# Designing a minibinder against sarcosine oxidase subunit gamma

The target was sarcosine oxidase subunit gamma from Yoonia, or possibly one domain of it.

Target sequence: MARLIALGAFGDLLPLQVGDVTCTEVVRETLFSVAPYRGQQKAVSAGLKTQLGLTLPAVGRRRAAGDVICQWIGHDAWIVSAPVTLDGLAAVTDQSDGYATLEITGASVEAVLARLVPLDLRSATFKVNHTARSLLGHLPVSITRTGPQAFEVMVMRSMAASLVHDLQEAMTGVAARGSA

Starting binder sequence: SKVKEMLEILKKLRKTESYKELAKENKSFKEDGEELYQTLEDNKDGGGLSPRNLRIAKDALEWIIKDLEKYEEANQ

Folding the sequences together gives this model.
């Protein structure tokens, strides 16, 4: 009974719901960072296509094939949710234990994130499959829109509990405003 | 398949003059169309996208359609 779930990076902190906003863990068993060497982005993209069936997305974007994602995560680097070998074309690092990802959803999700994230996350400017490197509170995160009322937030695994606590506080504040 | 259906819709949209005009004026819109096209093309055969990633691709297509409709209303 007590062992019905495998504890992920968030332990038993998720799922979390306050008001109309929900946070749930996104489990990715593998993550590899990919940083193409200068001039090698086309070759890296071809290698990803051959091995994983997806090409390298543009800066600030995510692509998918099957349940595999590739997304830009900052200065000349991408994260891929599957193993890849890029034969001297890119620095490839196993990050499977380095990150934690949650999905945050709900009618008030933009109001919650607006308390913490200094980006314009409105749907007219930050659209589905747009991804950005930002702060959430003081935590460095990657944030991706995945639907009209849905975002993914990826953080260093060591900061997973801090992410949940910051989100819970913001969610509580938004819910209290609606009920007061 | 659902991926092939969305790909055919996007191909038709990309042929319209409104789409071509908006893509010339708006780099983000152009990039969004190219990214979705590549995603759908990459996944058009077999069991392509997972259910979650299929929903995300559908939402991306709906955003492209909304942007195009907004452009058409503004330029009639």
């Amino acid at each position: 009974m007590a062992r019905l779930i495998a504890l992920g990076a968030f332990g038993d902190l998720l799922p979390l719901q306050v008001g109309d906003v929900t946070c749930t863990e996104v489990v990715r068993e593998t993550l590899f960072s990919v940083a193409p060497y200068r001039g090698q982005q086309k070759a890296v993209s071809a290698g990803l296509k051959t091995q994983l069936g997806l090409t390298l997305p543009a800066v600030g974007r995510r692509r998918a094939a099957g349940d595999v994602i590739c997304q830009w995560i900052g200065h000349d680097a991408w994260i891929v949710s599957a193993p890849v070998t890029l034969d001297g074309l890119a620095a490839v690092t196993d990050q499977s234990d380095g990150y934690a990802t949650l999905e945050i959803t709900g009618a008030s999700v933009e109001a919650v994130l607006a308390r913490l994230v200094p980006l314009d996350l409105r749907s007219a400017t930050f659209k589905v499959n747009h991804t950005a490197r930002s702060l959430l509170g003081h935590l460095p995160v990657s944030i991706t829109r995945t639907g009209p009322q849905a975002f993914e937030v990826m953080v260093m695994r060591s900061m997973a509990a801090s992410l949940v606590h910051d989100l819970q506080e913001a969610m509580t504040g938004v819910a209290a405003r609606g009920s007061a | 398949s659902k991926v092939k259906e969305m790909l055919e819709i996007l191909k038709k949209l990309r042929k319209t003059e409104s789409y071509k005009e908006l893509a010339k004026e708006n780099k983000s819109f152009k990039e969004d169309g190219e990214e979705l096209y590549q995603t759908l093309e990459d996944n058009k055969d077999g069991g392509g996208l997972s259910p979650r990633n299929l929903r995300i691709a559908k939402d991306a297509l709906e955003w492209i359609i909304k942007d195009l409709e907004k452009y058409e209303e503004a330029n009639q």

All structures and binding outcomes described here were predicted by computation, and none was measured.

## The binder loop and its flanking helices

The first mutant combined p.Arg52Ile and p.Asn53Ser in binder helix 4. Arg52 had formed salt bridges with target Glu103 and Glu152, despite lying near target Arg28 and Arg62. Asn53 had rested against target Ala64 and hydrogen-bonded to the backbone of Gly66. Scoring the pair suggested poorer binding than the running best, which was still the starting design. The mutant could not be placed reliably on the target. Isoleucine cannot form salt bridges and serine has a shorter reach than asparagine, so either mutation might have been responsible.

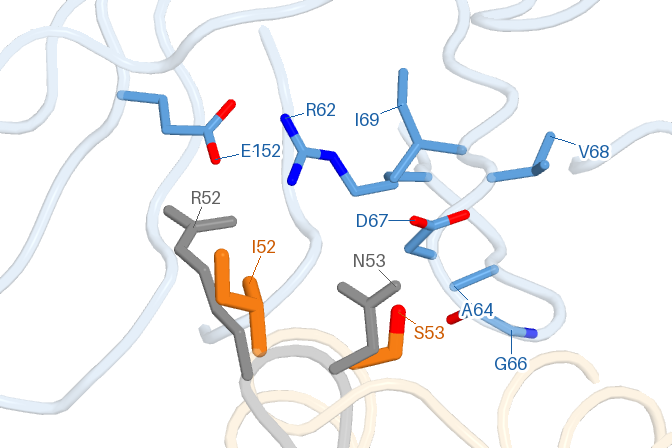
Binder mutations p.Arg52Ile and p.Asn53Ser overlaid on the earlier pose near target Arg62, Ala64, Gly66 and Glu152, with old side chains gray, new ones orange and target residues blue. Each close-up shows one of several predicted models, with close polar atoms joined by dashes; some don't hold up in repeat predictions, and the text doesn't count them.

Next came p.Gln38Lys and p.Asn53Tyr. Gln38, in helix 3, had lain against target Arg63, while Asn53 had touched target Ala64 and Gly66. Due to these mutations, the modelled interaction was undermined, and no dependable binding position emerged. Lysine may have been repelled by Arg63, or tyrosine may have been too bulky to sit against the target backbone.

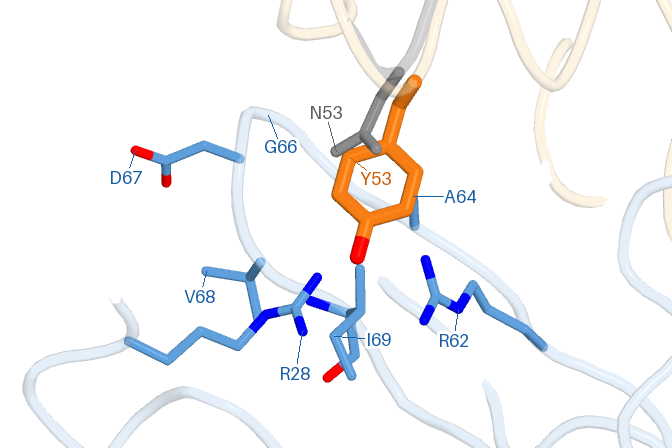
The p.Asn53Tyr mutation overlaid on the earlier pose, with target Ala64, Gly66, Asp67 and Val68.

The mutations p.Leu49Ser and p.Ile56Thr replaced hydrophobic residues with polar ones. Leu49, in the loop, had covered target Ala64 and Ala65, and Ile56, in helix 4, had met target Thr146. Predicted target engagement was comparable to the running best, which was retained. Ser49 made no lasting contact, Thr56 touched target Val128, and binder Trp63 reached target Ala124. Binder Ser50 and Asn53 lost some of their contacts with the target's Ala64 to Asp67 stretch. Neither hydrophobic side chain seemed essential, although the new contacts may have offset the losses.

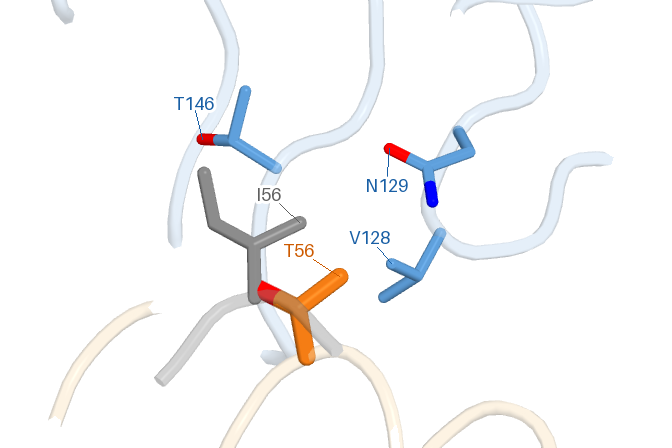
The p.Ile56Thr mutation, with target Val128, Asn129 and Thr146.

Another mutant carried p.Asp42Glu and p.Leu49Phe. Asp42, in helix 3, had formed a salt bridge with target Lys49, and the binder's Leu49 had lain on target Ala64 and Ala65. The computed verdict was a probable impairment, with the mutant's placement left uncertain. Both mutations preserved chemical character but added size, so crowding at either site was a possible cause.

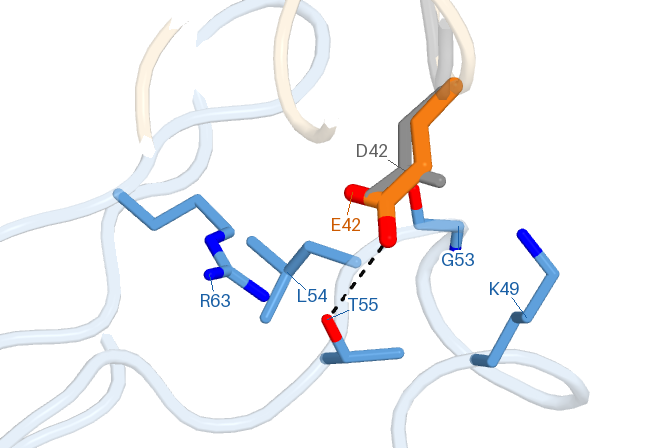
The p.Asp42Glu mutation, with target Lys49, Thr55 and Arg63.

## Charged positions on helices 3 and 4

The pair p.Glu35Ala and p.Arg52Asn removed a charge from each helix. Glu35 had touched target Pro57, Ala58 and Arg61, hydrogen-bonded to the Ala58 backbone and formed a salt bridge with Arg63. Arg52 had paired with target Glu103 and Glu152. Scoring suggested weaker binding than the running best, and yielded no trustworthy pose. Losing charge pairs on both helices was a plausible cause, though their separate effects were unknown.

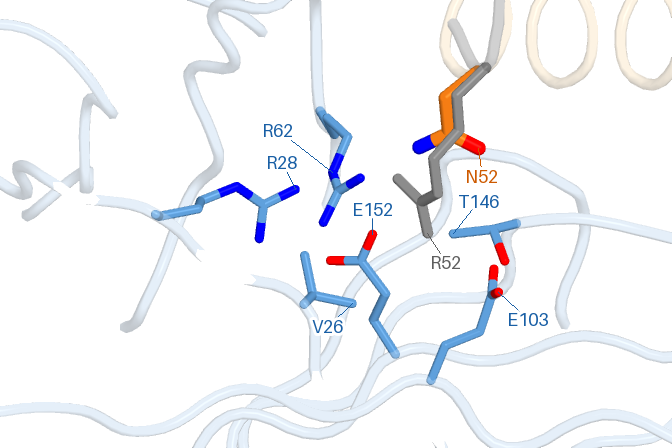
The p.Arg52Asn mutation overlaid on the earlier pose, with target Arg28, Arg62, Glu103 and Glu152.

The single mutation p.Arg55Gly removed a helix 4 side chain that had formed a salt bridge with target Glu103. The predicted interaction was essentially undisturbed, and the running best stayed. Gly55 had no persistent contact with the target. The bridge therefore appeared dispensable, perhaps because binder Arg52 also paired with Glu103.

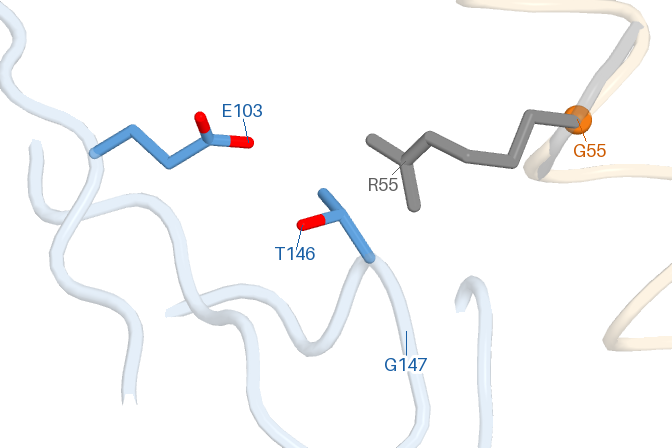
The p.Arg55Gly mutation, with target Glu103, Thr146 and Gly147.

In the following mutant, p.Asp32Leu accompanied p.Leu49Ser. Asp32, in helix 3, had formed a salt bridge with target Arg61 and had rested on and hydrogen-bonded to target His130. Leu49 had contacted target Ala64 and Ala65. Computed engagement was reduced relative to the running best, and no convincing complex was found. Because Ser49 had been tolerated in another pairing, suspicion fell on Leu32, which would have placed a bulky nonpolar group among polar partners.

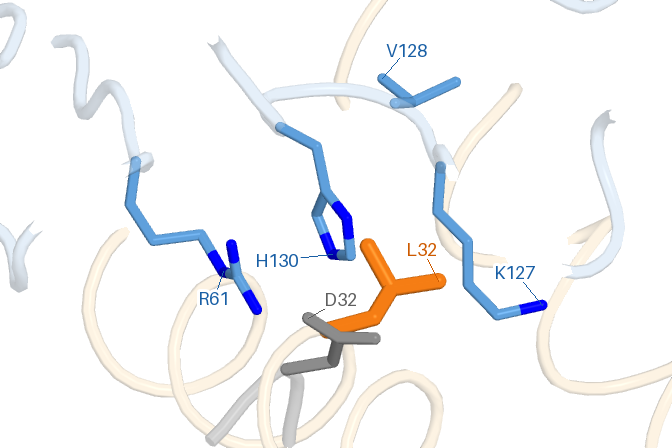
The p.Asp32Leu mutation, with target Arg61, Lys127, Val128 and His130.

Methionine was introduced twice by p.Glu35Met and p.Ser50Met. Glu35 had engaged target Pro57, Ala58, Arg61 and Arg63. Ser50, in the loop, had hydrogen-bonded to target Gly66 through both backbone and side chain, and had leaned on target Asp67. The prediction was a probable impairment, without a settled binding position. Methionine could supply neither the charge of glutamate nor the hydroxyl of serine, and either loss might have mattered.

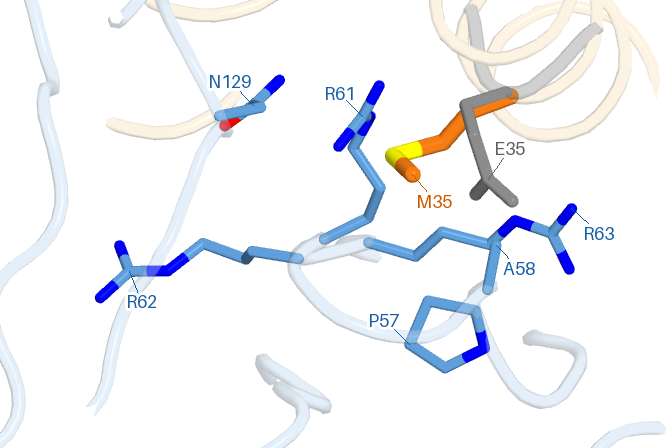
The p.Glu35Met mutation overlaid on the earlier pose, with target Pro57, Ala58, Arg61 and Arg63.

On its own, p.Glu35Arg reversed the charge that had faced target Arg61 and Arg63. Scoring this mutant suggested roughly unchanged binding, and it was not carried forward. However, the binder adopted a different pose, in which Arg35 had no stable target contact. Repulsion from the target arginines may have prompted the move, so the result did not show that arginine suited the original site.

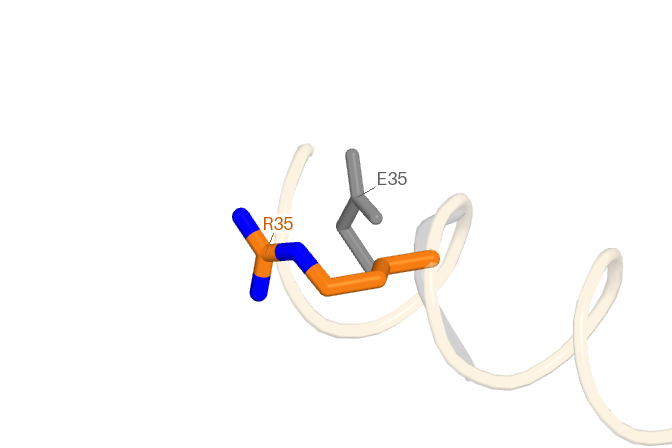
The p.Glu35Arg mutation, with the old binder overlaid on the new pose and no target residue near enough to draw.

The mutations p.Arg55Ala and p.Asp67Glu both lay in helix 4, where Arg55 had paired with target Glu103 and the binder's Asp67 with target Lys127. Due to the pair, the predicted interaction was undermined, and the mutant's position became unreliable. Since glycine had been tolerated at 55, the longer acid at 67 was the likelier cause, though it was never tested alone.

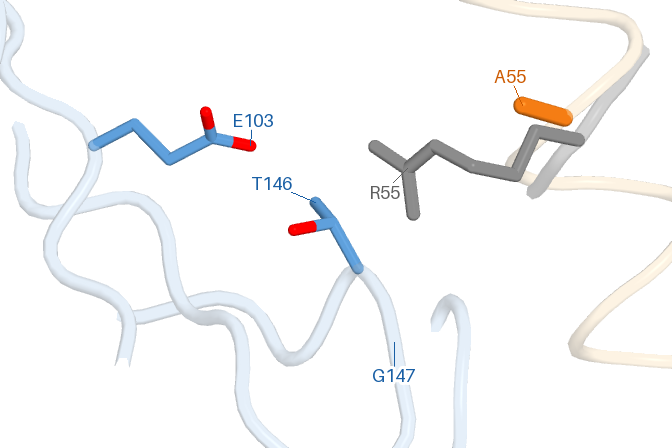
The p.Arg55Ala mutation, with target Glu103, Thr146 and Gly147.

## Opposite target His130 and Val128

The single mutation p.Asp32Gly removed the side chain that had bonded to target Arg61 and His130. Predicted engagement was improved, and this mutant became the running best. Gly32 only grazed His130. Binder Ser28 gave up its hydrogen bond to target Arg61, bonded instead to the backbone of target Thr125, and settled against Thr125 and Lys127. Binder Glu35 lost its bond to target Ala58. Glycine may have allowed a small readjustment of helix 3 that the bulkier leucine would not.

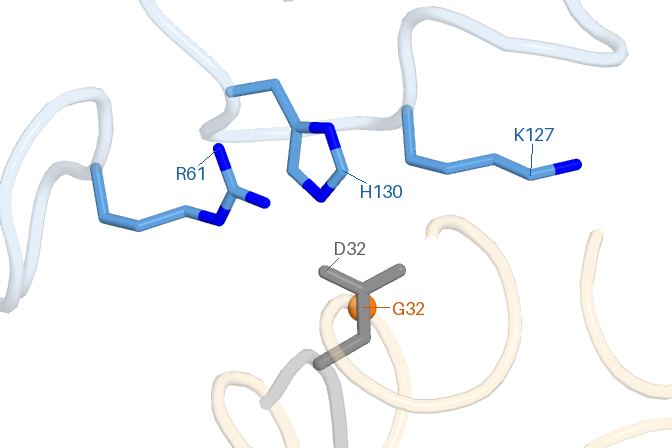
The p.Asp32Gly mutation, with target Arg61, Lys127 and His130.

To this design were added p.Tyr37Phe and p.Ala60His. Tyr37, in helix 3, had made no regular target contact, and Ala60, in helix 4, had touched target Val128. The computed result was a probable improvement, and both mutations entered the running best. Phe37 likewise stayed clear of the target, and His60 still lay against Val128. The larger ring might have covered the valine more fully, but the contacts did not explain the gain or assign it to either mutation.

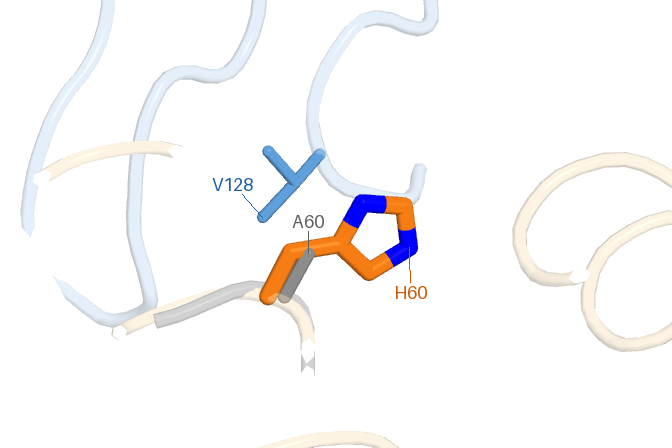
The p.Ala60His mutation, with target Val128.

## Helix 3 beside target Arg61 and Arg63

The next mutant combined p.Ser28Asp and p.Glu35Asp. In the running best, Ser28 had contacted target Thr125 and Lys127, while Glu35 had rested on target Arg61 and formed a salt bridge with Arg63. Scoring suggested far poorer binding, with no credible pose, and the pair was dropped. Aspartate at 28 may have fitted badly against the Thr125 backbone, although this mutant alone could not separate the two mutations.

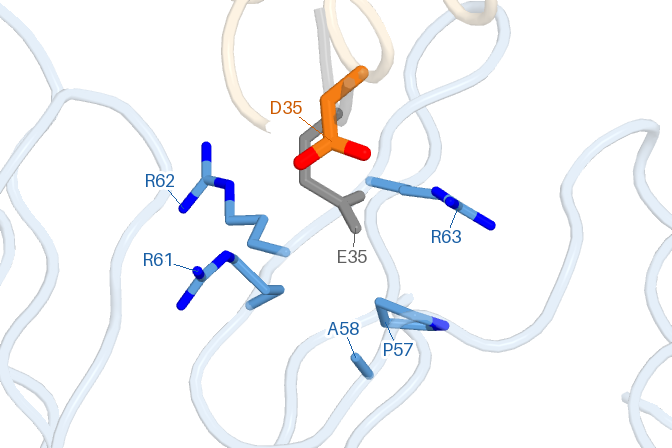
The p.Glu35Asp mutation, with target Pro57, Ala58, Arg61 and Arg63.

The mutation p.Glu35Asp was then paired with p.Gly32Asp, which restored the original residue. Gly32 had barely reached target His130, and Glu35 had engaged target Arg61 and Arg63. Due to this combination, the modelled interaction was reinforced, giving a new running best. Asp32 recovered its contacts with Arg61 and His130, and Asp35 formed salt bridges with both arginines. Binder His60 gained a hydrogen bond to target Asn129, binder Asp59 met target Gly147, and binder Ser28 left target Thr125 and Lys127.

Asp35 was thus acceptable here, which cast further suspicion on Asp28 in the preceding mutant. That both removing and restoring Asp32 accompanied predicted gains suggested that its value depended on context, including the residues at 35 and 60.

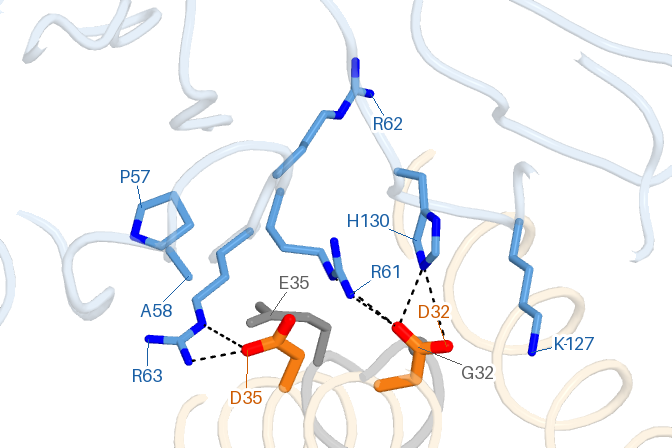
The p.Glu35Asp and p.Gly32Asp mutations, with target Arg61, Arg63, Lys127 and His130.

The mutation p.Gln38Glu added a negative charge where Gln38 had only brushed target Thr55. Computed engagement was improved relative to the running best, and the mutation was kept. Glu38 hydrogen-bonded to Thr55 and formed a salt bridge with target Arg63. Binder Ser28 regained its bond to target Arg61, while binder Asn43 lost its bond to the backbone of target Ala64. Charge complementarity probably explained the gain, consistent with the poorer prediction for the mutant containing Lys38.

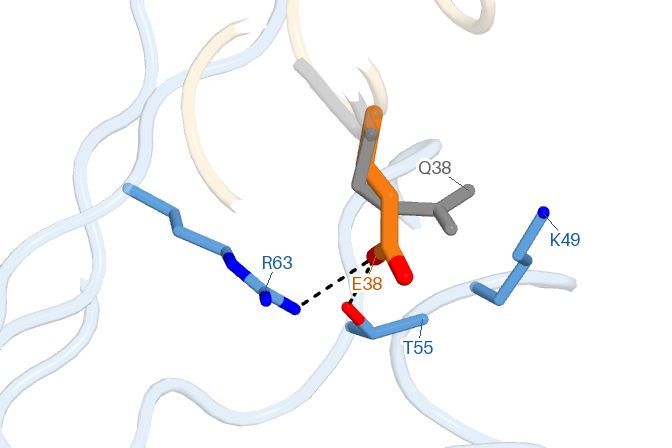
The p.Gln38Glu mutation, with target Lys49, Thr55 and Arg63.

## The whole interface

This last mutant was the overall best. It differed from the start by p.Glu35Asp, p.Tyr37Phe, p.Gln38Glu and p.Ala60His, and was predicted to bind far better, with a confidently modelled interface.

Final binder sequence: SKVKEMLEILKKLRKTESYKELAKENKSFKEDGEDLFETLEDNKDGGGLSPRNLRIAKDHLEWIIKDLEKYEEANQ

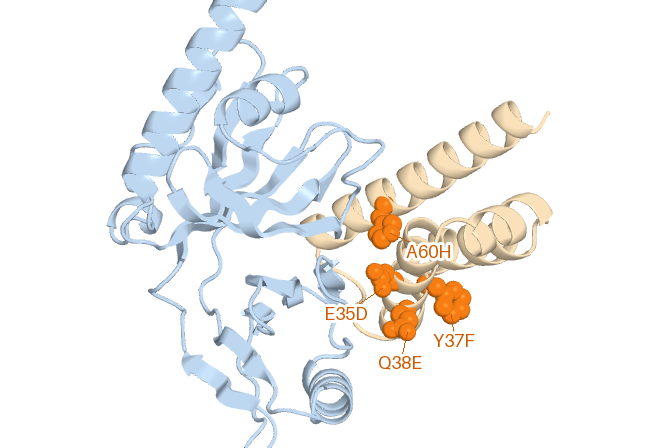
The final complex, with the target pale blue, the binder pale orange and side chains that differ from the start shown as orange spheres.

The predictions favored an acidic face on binder helix 3. Glu31, Asp32, Asp35 and Glu38 met target Arg61 and Arg63, and Asp42 met target Lys49. Compact polar residues, Asn43, Ser50 and Asn53, hydrogen-bonded to the target backbone around Gly66, as did the backbone of binder Gly48. Helix 4 supplied a positive charge at Arg52 for target Glu103 and Glu152, rings at His60 and Trp63 for target Val128 and its neighbors, and Asp67 for target Lys127. Many of these residues were never varied alone, so their roles rested largely on modelled contacts.

Binder positions 49, 55 and 56 tolerated some smaller residues. The predictions disfavored mutants that removed Arg52, enlarged residues 49, 50 or 53, lengthened the acids at 42 or 67, or introduced Asp28, Leu32, Lys38 or a nonpolar residue at 35. Each of those warnings came from a double mutant, and so marked a risk for the individual mutation without establishing it.